Redesigning a nanobody against a DNA methylase adenine-specific domain-containing protein

The target was a DNA methylase adenine-specific domain-containing protein, possibly just one domain of it. Its binding site combined a stretch of strand with the neighbouring face of a helix.

Target sequence: MKRDFALIKPNAETGEHEVMTITLFDNPTEADMAARAIYGATAYAKESSQYDVQLPAIVKEGTFYNYKMKELRGEDGKLSFVRVGETPAEYIPTPAEQIAELKKRNEELEEVLDQLVLKSLGGA

Starting nanobody: QVQLQESGGGLVQAGGSLRLSCAASGSDFSDDVMGWYRQAPGKQREFVAISNGDDIIIAGSVKGRFTISRDNAKNTVYLQMNSLEPEDTAVYYCNVFRDNRFYWGQGTQVTVSA

Co-folded model of the target and the binder:
Amino acid sequence: MKRDFALIKPNAETGEHEVMTITLFDNPTEADMAARAIYGATAYAKESSQYDVQLPAIVKEGTFYNYKMKELRGEDGKLSFVRVGETPAEYIPTPAEQIAELKKRNEELEEVLDQLVLKSLGGA
Amino acid sequence: QVQLQESGGGLVQAGGSLRLSCAASGSDFSDDVMGWYRQAPGKQREFVAISNGDDIIIAGSVKGRFTISRDNAKNTVYLQMNSLEPEDTAVYYCNVFRDNRFYWGQGTQVTVSA
């Protein structure tokens, strides 16, 4: 099954690991090879299929971050865009993970109901 | 600025072959990375093949059936597609990476009928 991979190029001037593009690949090795072939020897791939990565984005300490941008006027009155922050890319749970969470919640509710029934029968 | 034009797409029966061409306008790009990608309706774009001078990378799903080549004298990259399957149906795009950005063609439709 093909998965989304971010191709990442470290920026030599800033030290930031910039996400250059996101594309479907068959596997991580193929994605890594493509990253190096396109962007050079320091580039690499990171699977992004379970994260809401929106360019412009970076990888920091193994985590995807999406930049927050704000329009500002410069000293000369011209419009510019500045980075005001970054937010971790939101995790996208798989269907299997969603089902497991619903089952866990159902089990917790059943336990609560059992306690209420026992409390109602208590004092025997 | 680089402009790319794909050609060679069309309708073909399963098991058939097509050869896609991508001609680039502008300066010599023999040192540039060129590639083929495809996108089926409702799906994200996927990697098919790239050529980086001496190196070739082909997606595992098409390895052995597709071959990438280039003719630097014509500023053209080719995708030879053999043993086509209905799952290969997509718009095929070529690109070139230059000046720290991708330049994309308009795409050519490939349709493989059962």

Nothing here was made or assayed, so all structures and binding effects are computed. Residues are numbered sequentially along each chain, not by an antibody scheme.

In the starting model, the binder's framework residues R45 and F47 paired through their backbones with target L24, while G60 and S61 hydrogen-bonded to target D26. The binder's CDR2 lay over target helix residues M33, A34 and A37, and its CDR3 covered target I38 and Y39. Each mutant was built on the best design so far, the incumbent, and compared with it.

The first substitution, F to R at position 97 in CDR3, was predicted to bind far worse. The phenylalanine had rested against target I38 and Y39, and with arginine no reliable complex emerged. A positive charge was probably unwelcome on this nonpolar patch, close to target K9.

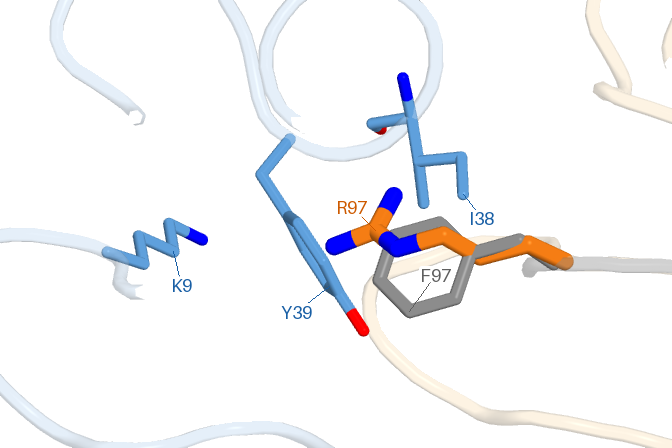
F to R at position 97, overlaid on the earlier pose near target K9, I38 and Y39, with the old side chain gray, the new one orange and target residues blue. These views use one predicted model apiece and draw its polar contacts as dashes; the text follows the consensus of the predictions, so the two can differ.

Changing I to V at position 58 in CDR2 left predicted binding about the same. Both side chains only grazed target E30, so the missing carbon presumably had little to do. The starting design remained the incumbent.

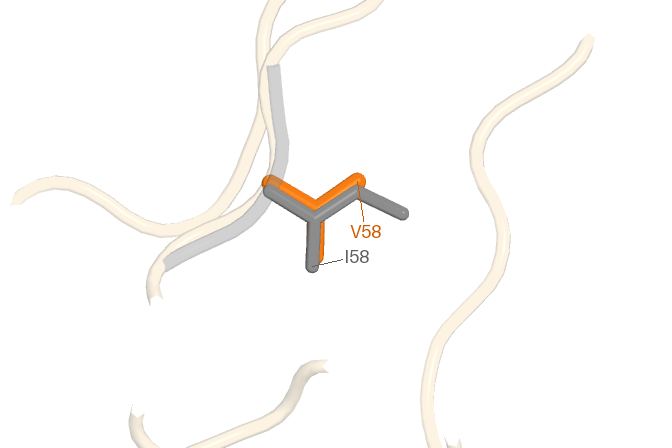
I to V at position 58, with no target residue near enough to draw.

With F to Y at position 102 in CDR3, the nanobody was predicted to bind far worse. The original ring had lain against target T21, I38 and Y39, whereas the mutant could not be placed with confidence. The contacts did not reveal why one hydroxyl cost so much.

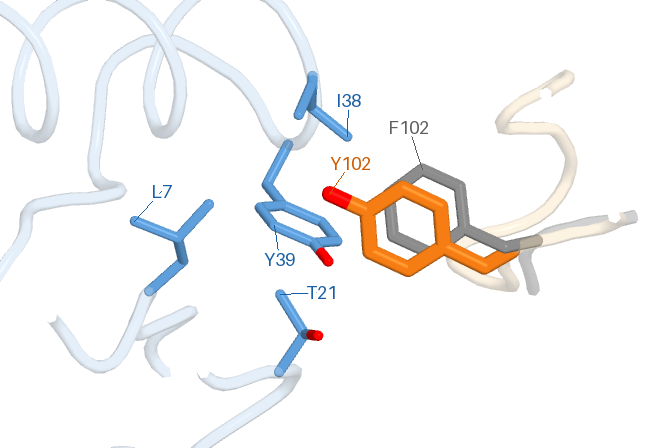
F to Y at position 102, overlaid on the earlier pose beside target L7, T21, I38 and Y39.

F to Q at position 102 was predicted to bind better. Glutamine gave up the packing against target T21 and I38 but stayed against Y39, and it hydrogen-bonded to both Y39 and the backbone of M20. Its flexible amide apparently reached polar groups that phenylalanine could not satisfy. This mutant became the incumbent.

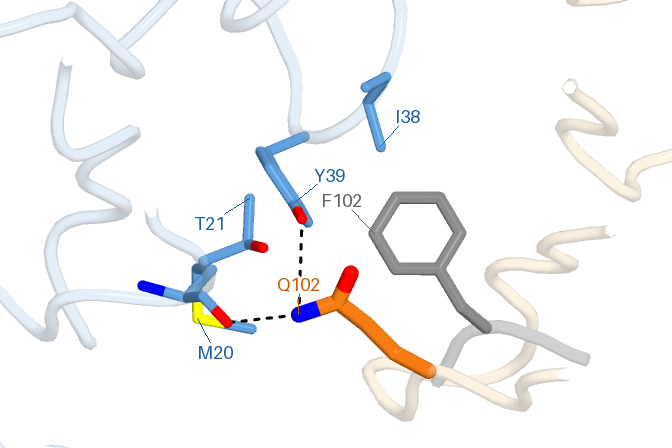
F to Q at position 102 among target M20, T21, I38 and Y39.

The mutant with F to L at position 97 was predicted to bind worse. Leucine still touched target I38 and Y39, but binder Q102 lost its bond to the M20 backbone and its packing against Y39. Positions 97 and 102 therefore seemed to be coupled.

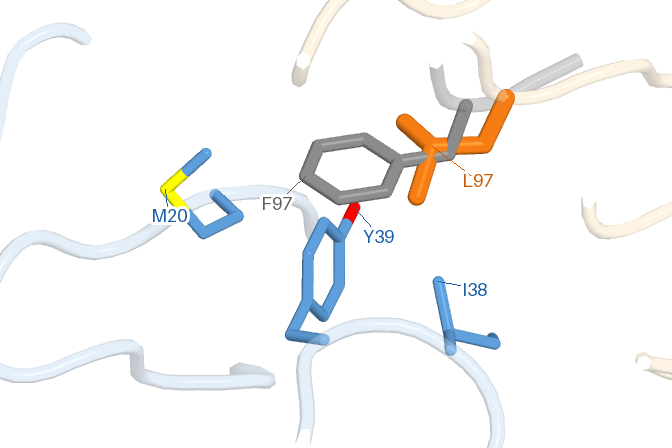
F to L at position 97 near target M20, I38 and Y39.

Combining N to W at position 52, I to F at position 57 and F to V at position 97 gave a mutant predicted to bind far worse. Binder N52 had hydrogen-bonded to the backbone of target A37, I57 had leaned on M33, and F97 had covered I38 and Y39. No dependable pose remained. The larger rings may have crowded the helix, but no single substitution could be blamed.

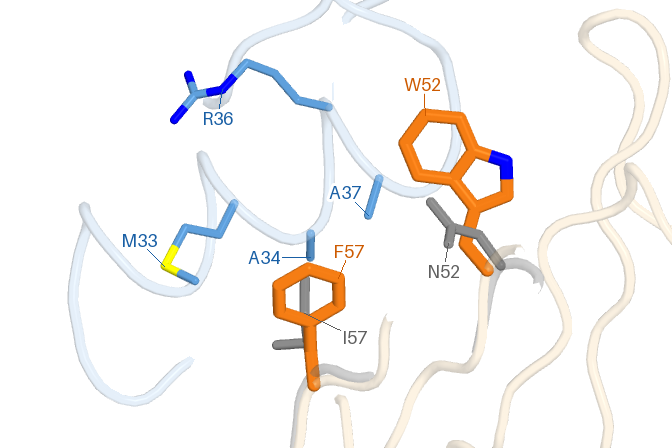
N to W at position 52 and I to F at position 57, overlaid on the earlier pose by target M33, A34, R36 and A37.

N to Y at position 52, A to S at position 59 and Q to R at position 102 were together predicted to bind far worse. The mutant replaced the amides that had bonded to target A37, M20 and Y39, along with an alanine that skimmed D26 and E30. Its placement was uncertain, and the individual effects could not be separated.

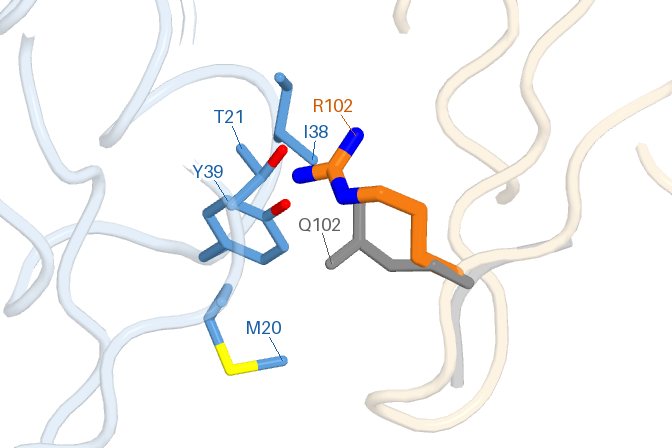
Q to R at position 102, overlaid on the earlier pose near target M20, T21, I38 and Y39.

For F to M at position 97, predicted binding was far worse. Methionine kept contact with target I38 and Y39, yet binder Q102 again lost its M20 bond and its Y39 packing. Hydrophobicity alone was evidently not enough, although the contacts did not explain why methionine fared worse than leucine.

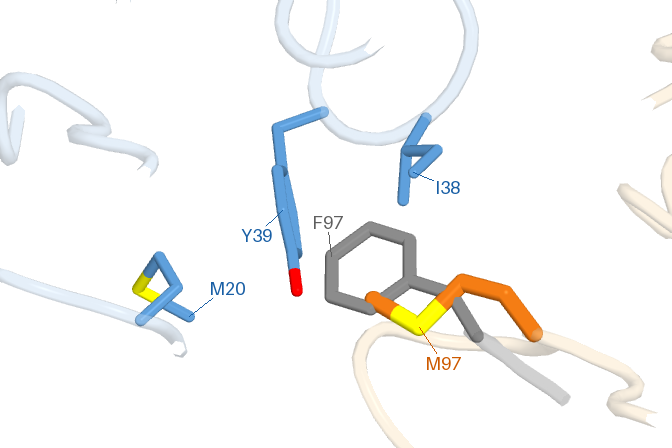
F to M at position 97 beside target M20, I38 and Y39.

D to M at position 55 in CDR2 was predicted to bind about as well as the incumbent. The aspartate had no persistent partner, while methionine reached target A37. That small contact at the rim apparently added little, and the substitution was not kept.

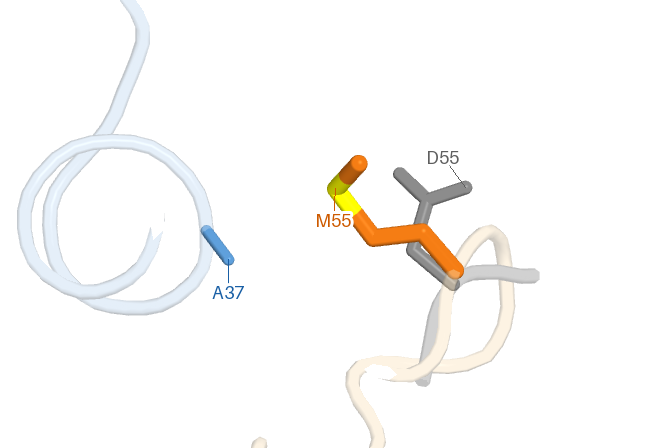
D to M at position 55 next to target A37.

The CDR3 substitution N to W at position 100 was predicted to bind far worse. Asparagine, hydrogen-bonded to target K9 in the starting model, only brushed it in the incumbent. With tryptophan the pose was unreliable, perhaps because a bulky ring suited neither this polar edge nor the shape of the loop.

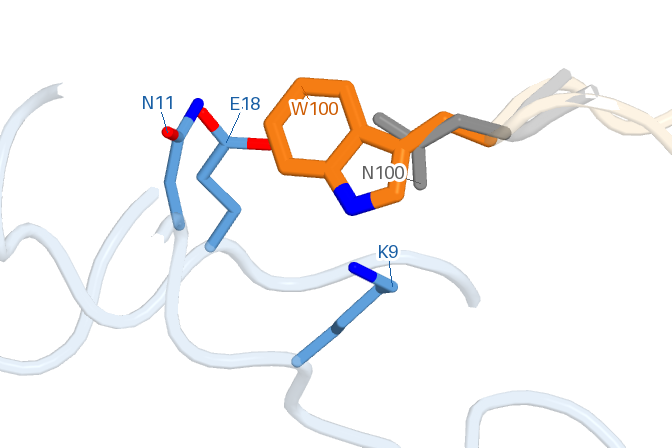
N to W at position 100, overlaid on the earlier pose near target K9, N11 and E18.

With F to P at position 97, predicted binding was essentially unchanged. Proline touched target I38 but not Y39, and binder Q102 lost the same contacts as with leucine and methionine, so those losses could not fully explain the earlier declines. Proline may have compensated by stiffening the loop. The incumbent kept its phenylalanine.

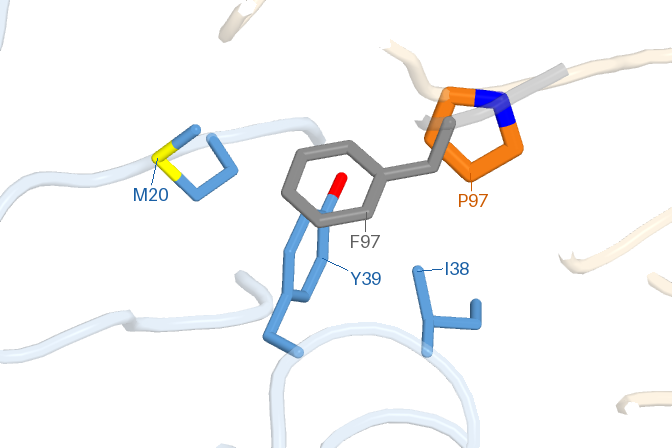
F to P at position 97 near target M20, I38 and Y39.

N to F at position 100 was predicted to bind far worse. The light touch on target K9 gave way to a complex that could not be modelled reliably. Both aromatic replacements had now done badly, suggesting that asparagine mattered more than its slight contact implied.

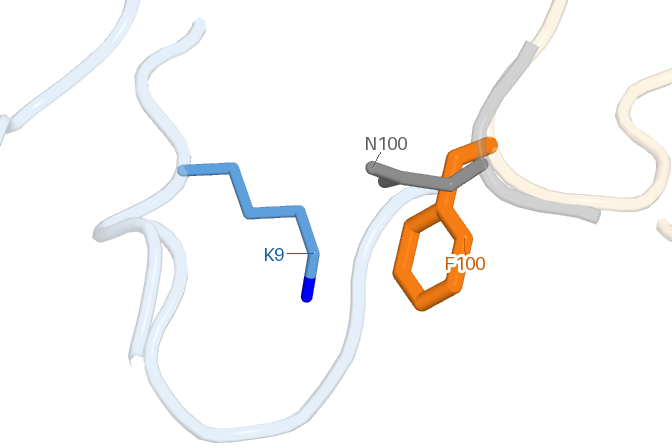
N to F at position 100 beside target K9.

Substituting F to G at position 97 produced a mutant predicted to bind far worse. The side chain covering target I38 and Y39 was gone, and no trustworthy pose was found. Glycine probably bared the patch while also loosening the loop, unlike proline.

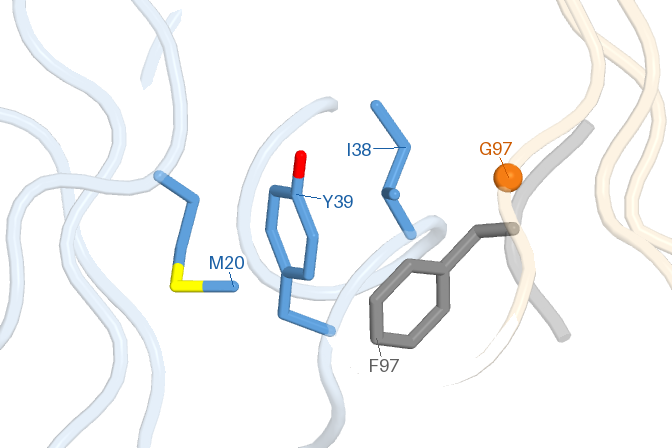
F to G at position 97 near target M20, I38 and Y39.

A to N at position 59 in CDR2 was predicted to bind far worse. Where alanine had scarcely touched target D26 and E30, asparagine gained a hydrogen bond to target K2. However, the backbone of binder S61 lost its bond to D26, and binder R38 was no longer close to the like-charged K2. The larger side chain seemed to have shifted the framework contact, at a cost that neither the new bond nor the eased repulsion repaid.

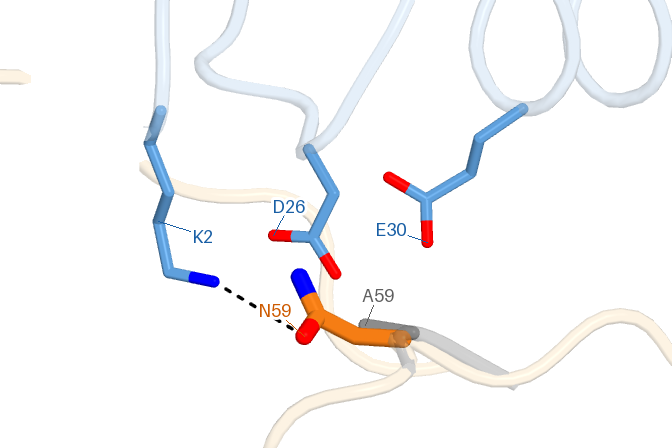
A to N at position 59 among target K2, D26 and E30.

The mutant carrying Q to W at position 102 was predicted to bind worse. Tryptophan lay against target I38 and Y39 and still hydrogen-bonded to Y39, but it lacked glutamine's bond to the M20 backbone. That bond appeared to be worth more than extra nonpolar contact.

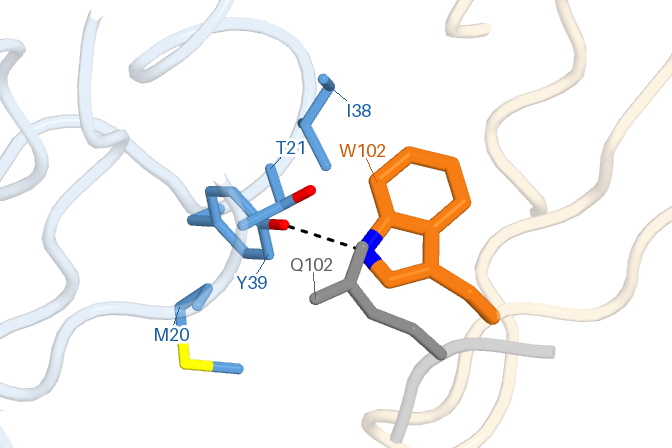
Q to W at position 102 among target M20, T21, I38 and Y39.

Together, V to P at position 33 in CDR1, D to E at position 54 in CDR2 and F to Y at position 97 were predicted to bind better. Proline sat against target I38 as valine had, and neither acid at position 54 had a lasting partner. Tyrosine preserved the ring's contacts with target I38 and Y39 and added a hydrogen bond to K9. That bond was a plausible contributor, but none of these substitutions was tried alone. All three were kept.

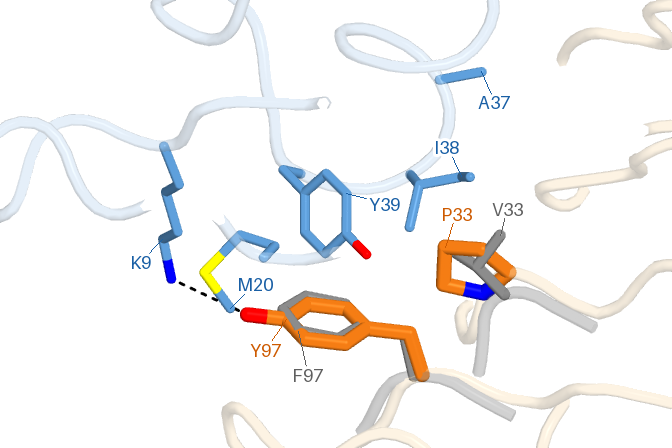
F to Y at position 97 and V to P at position 33, with target K9, M20, A37, I38 and Y39.

This mutant, carrying P33, E54, Y97 and Q102, was the best design overall. It had a confidently modelled interface and was predicted to bind far better than the starting nanobody.

Final nanobody: QVQLQESGGGLVQAGGSLRLSCAASGSDFSDDPMGWYRQAPGKQREFVAISNGEDIIIAGSVKGRFTISRDNAKNTVYLQMNSLEPEDTAVYYCNVYRDNRQYWGQGTQVTVSA

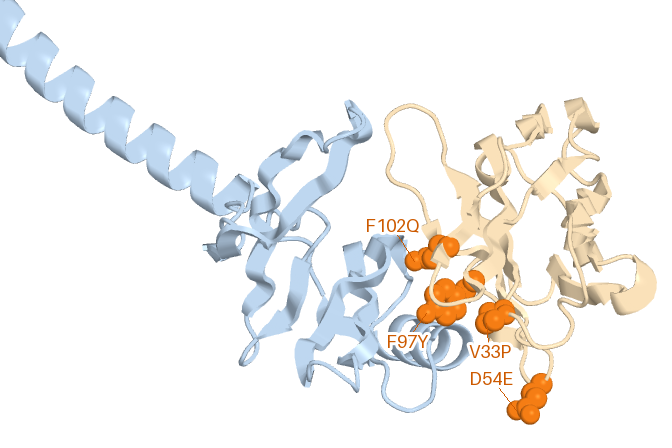
The whole final complex, with the target pale blue, the binder pale orange and the side chains that differ from the start as orange spheres.

For this target, the predictions favored an aromatic ring at binder position 97 over target I38 and Y39, with tyrosine also reaching K9. Proline was tolerated there, whereas leucine, methionine, arginine and glycine were disfavored. Position 102 did best with glutamine, which bonded to the target's M20 backbone and Y39. The predictions also favored keeping asparagine rather than an aromatic at position 100, and alanine rather than asparagine at position 59. The substitutions tried alone at positions 55 and 58 made little difference.

The rest of the modelled interface relied on binder R45 and F47 along the strand at target L24, G60 and S61 at D26, nonpolar side chains at positions 33, 50 and 57 against the helix, and N52 at the A37 backbone. These were never varied singly, so preserving them is the cautious choice. Above all, the predictions argued against gaining a new contact at the expense of an existing backbone hydrogen bond.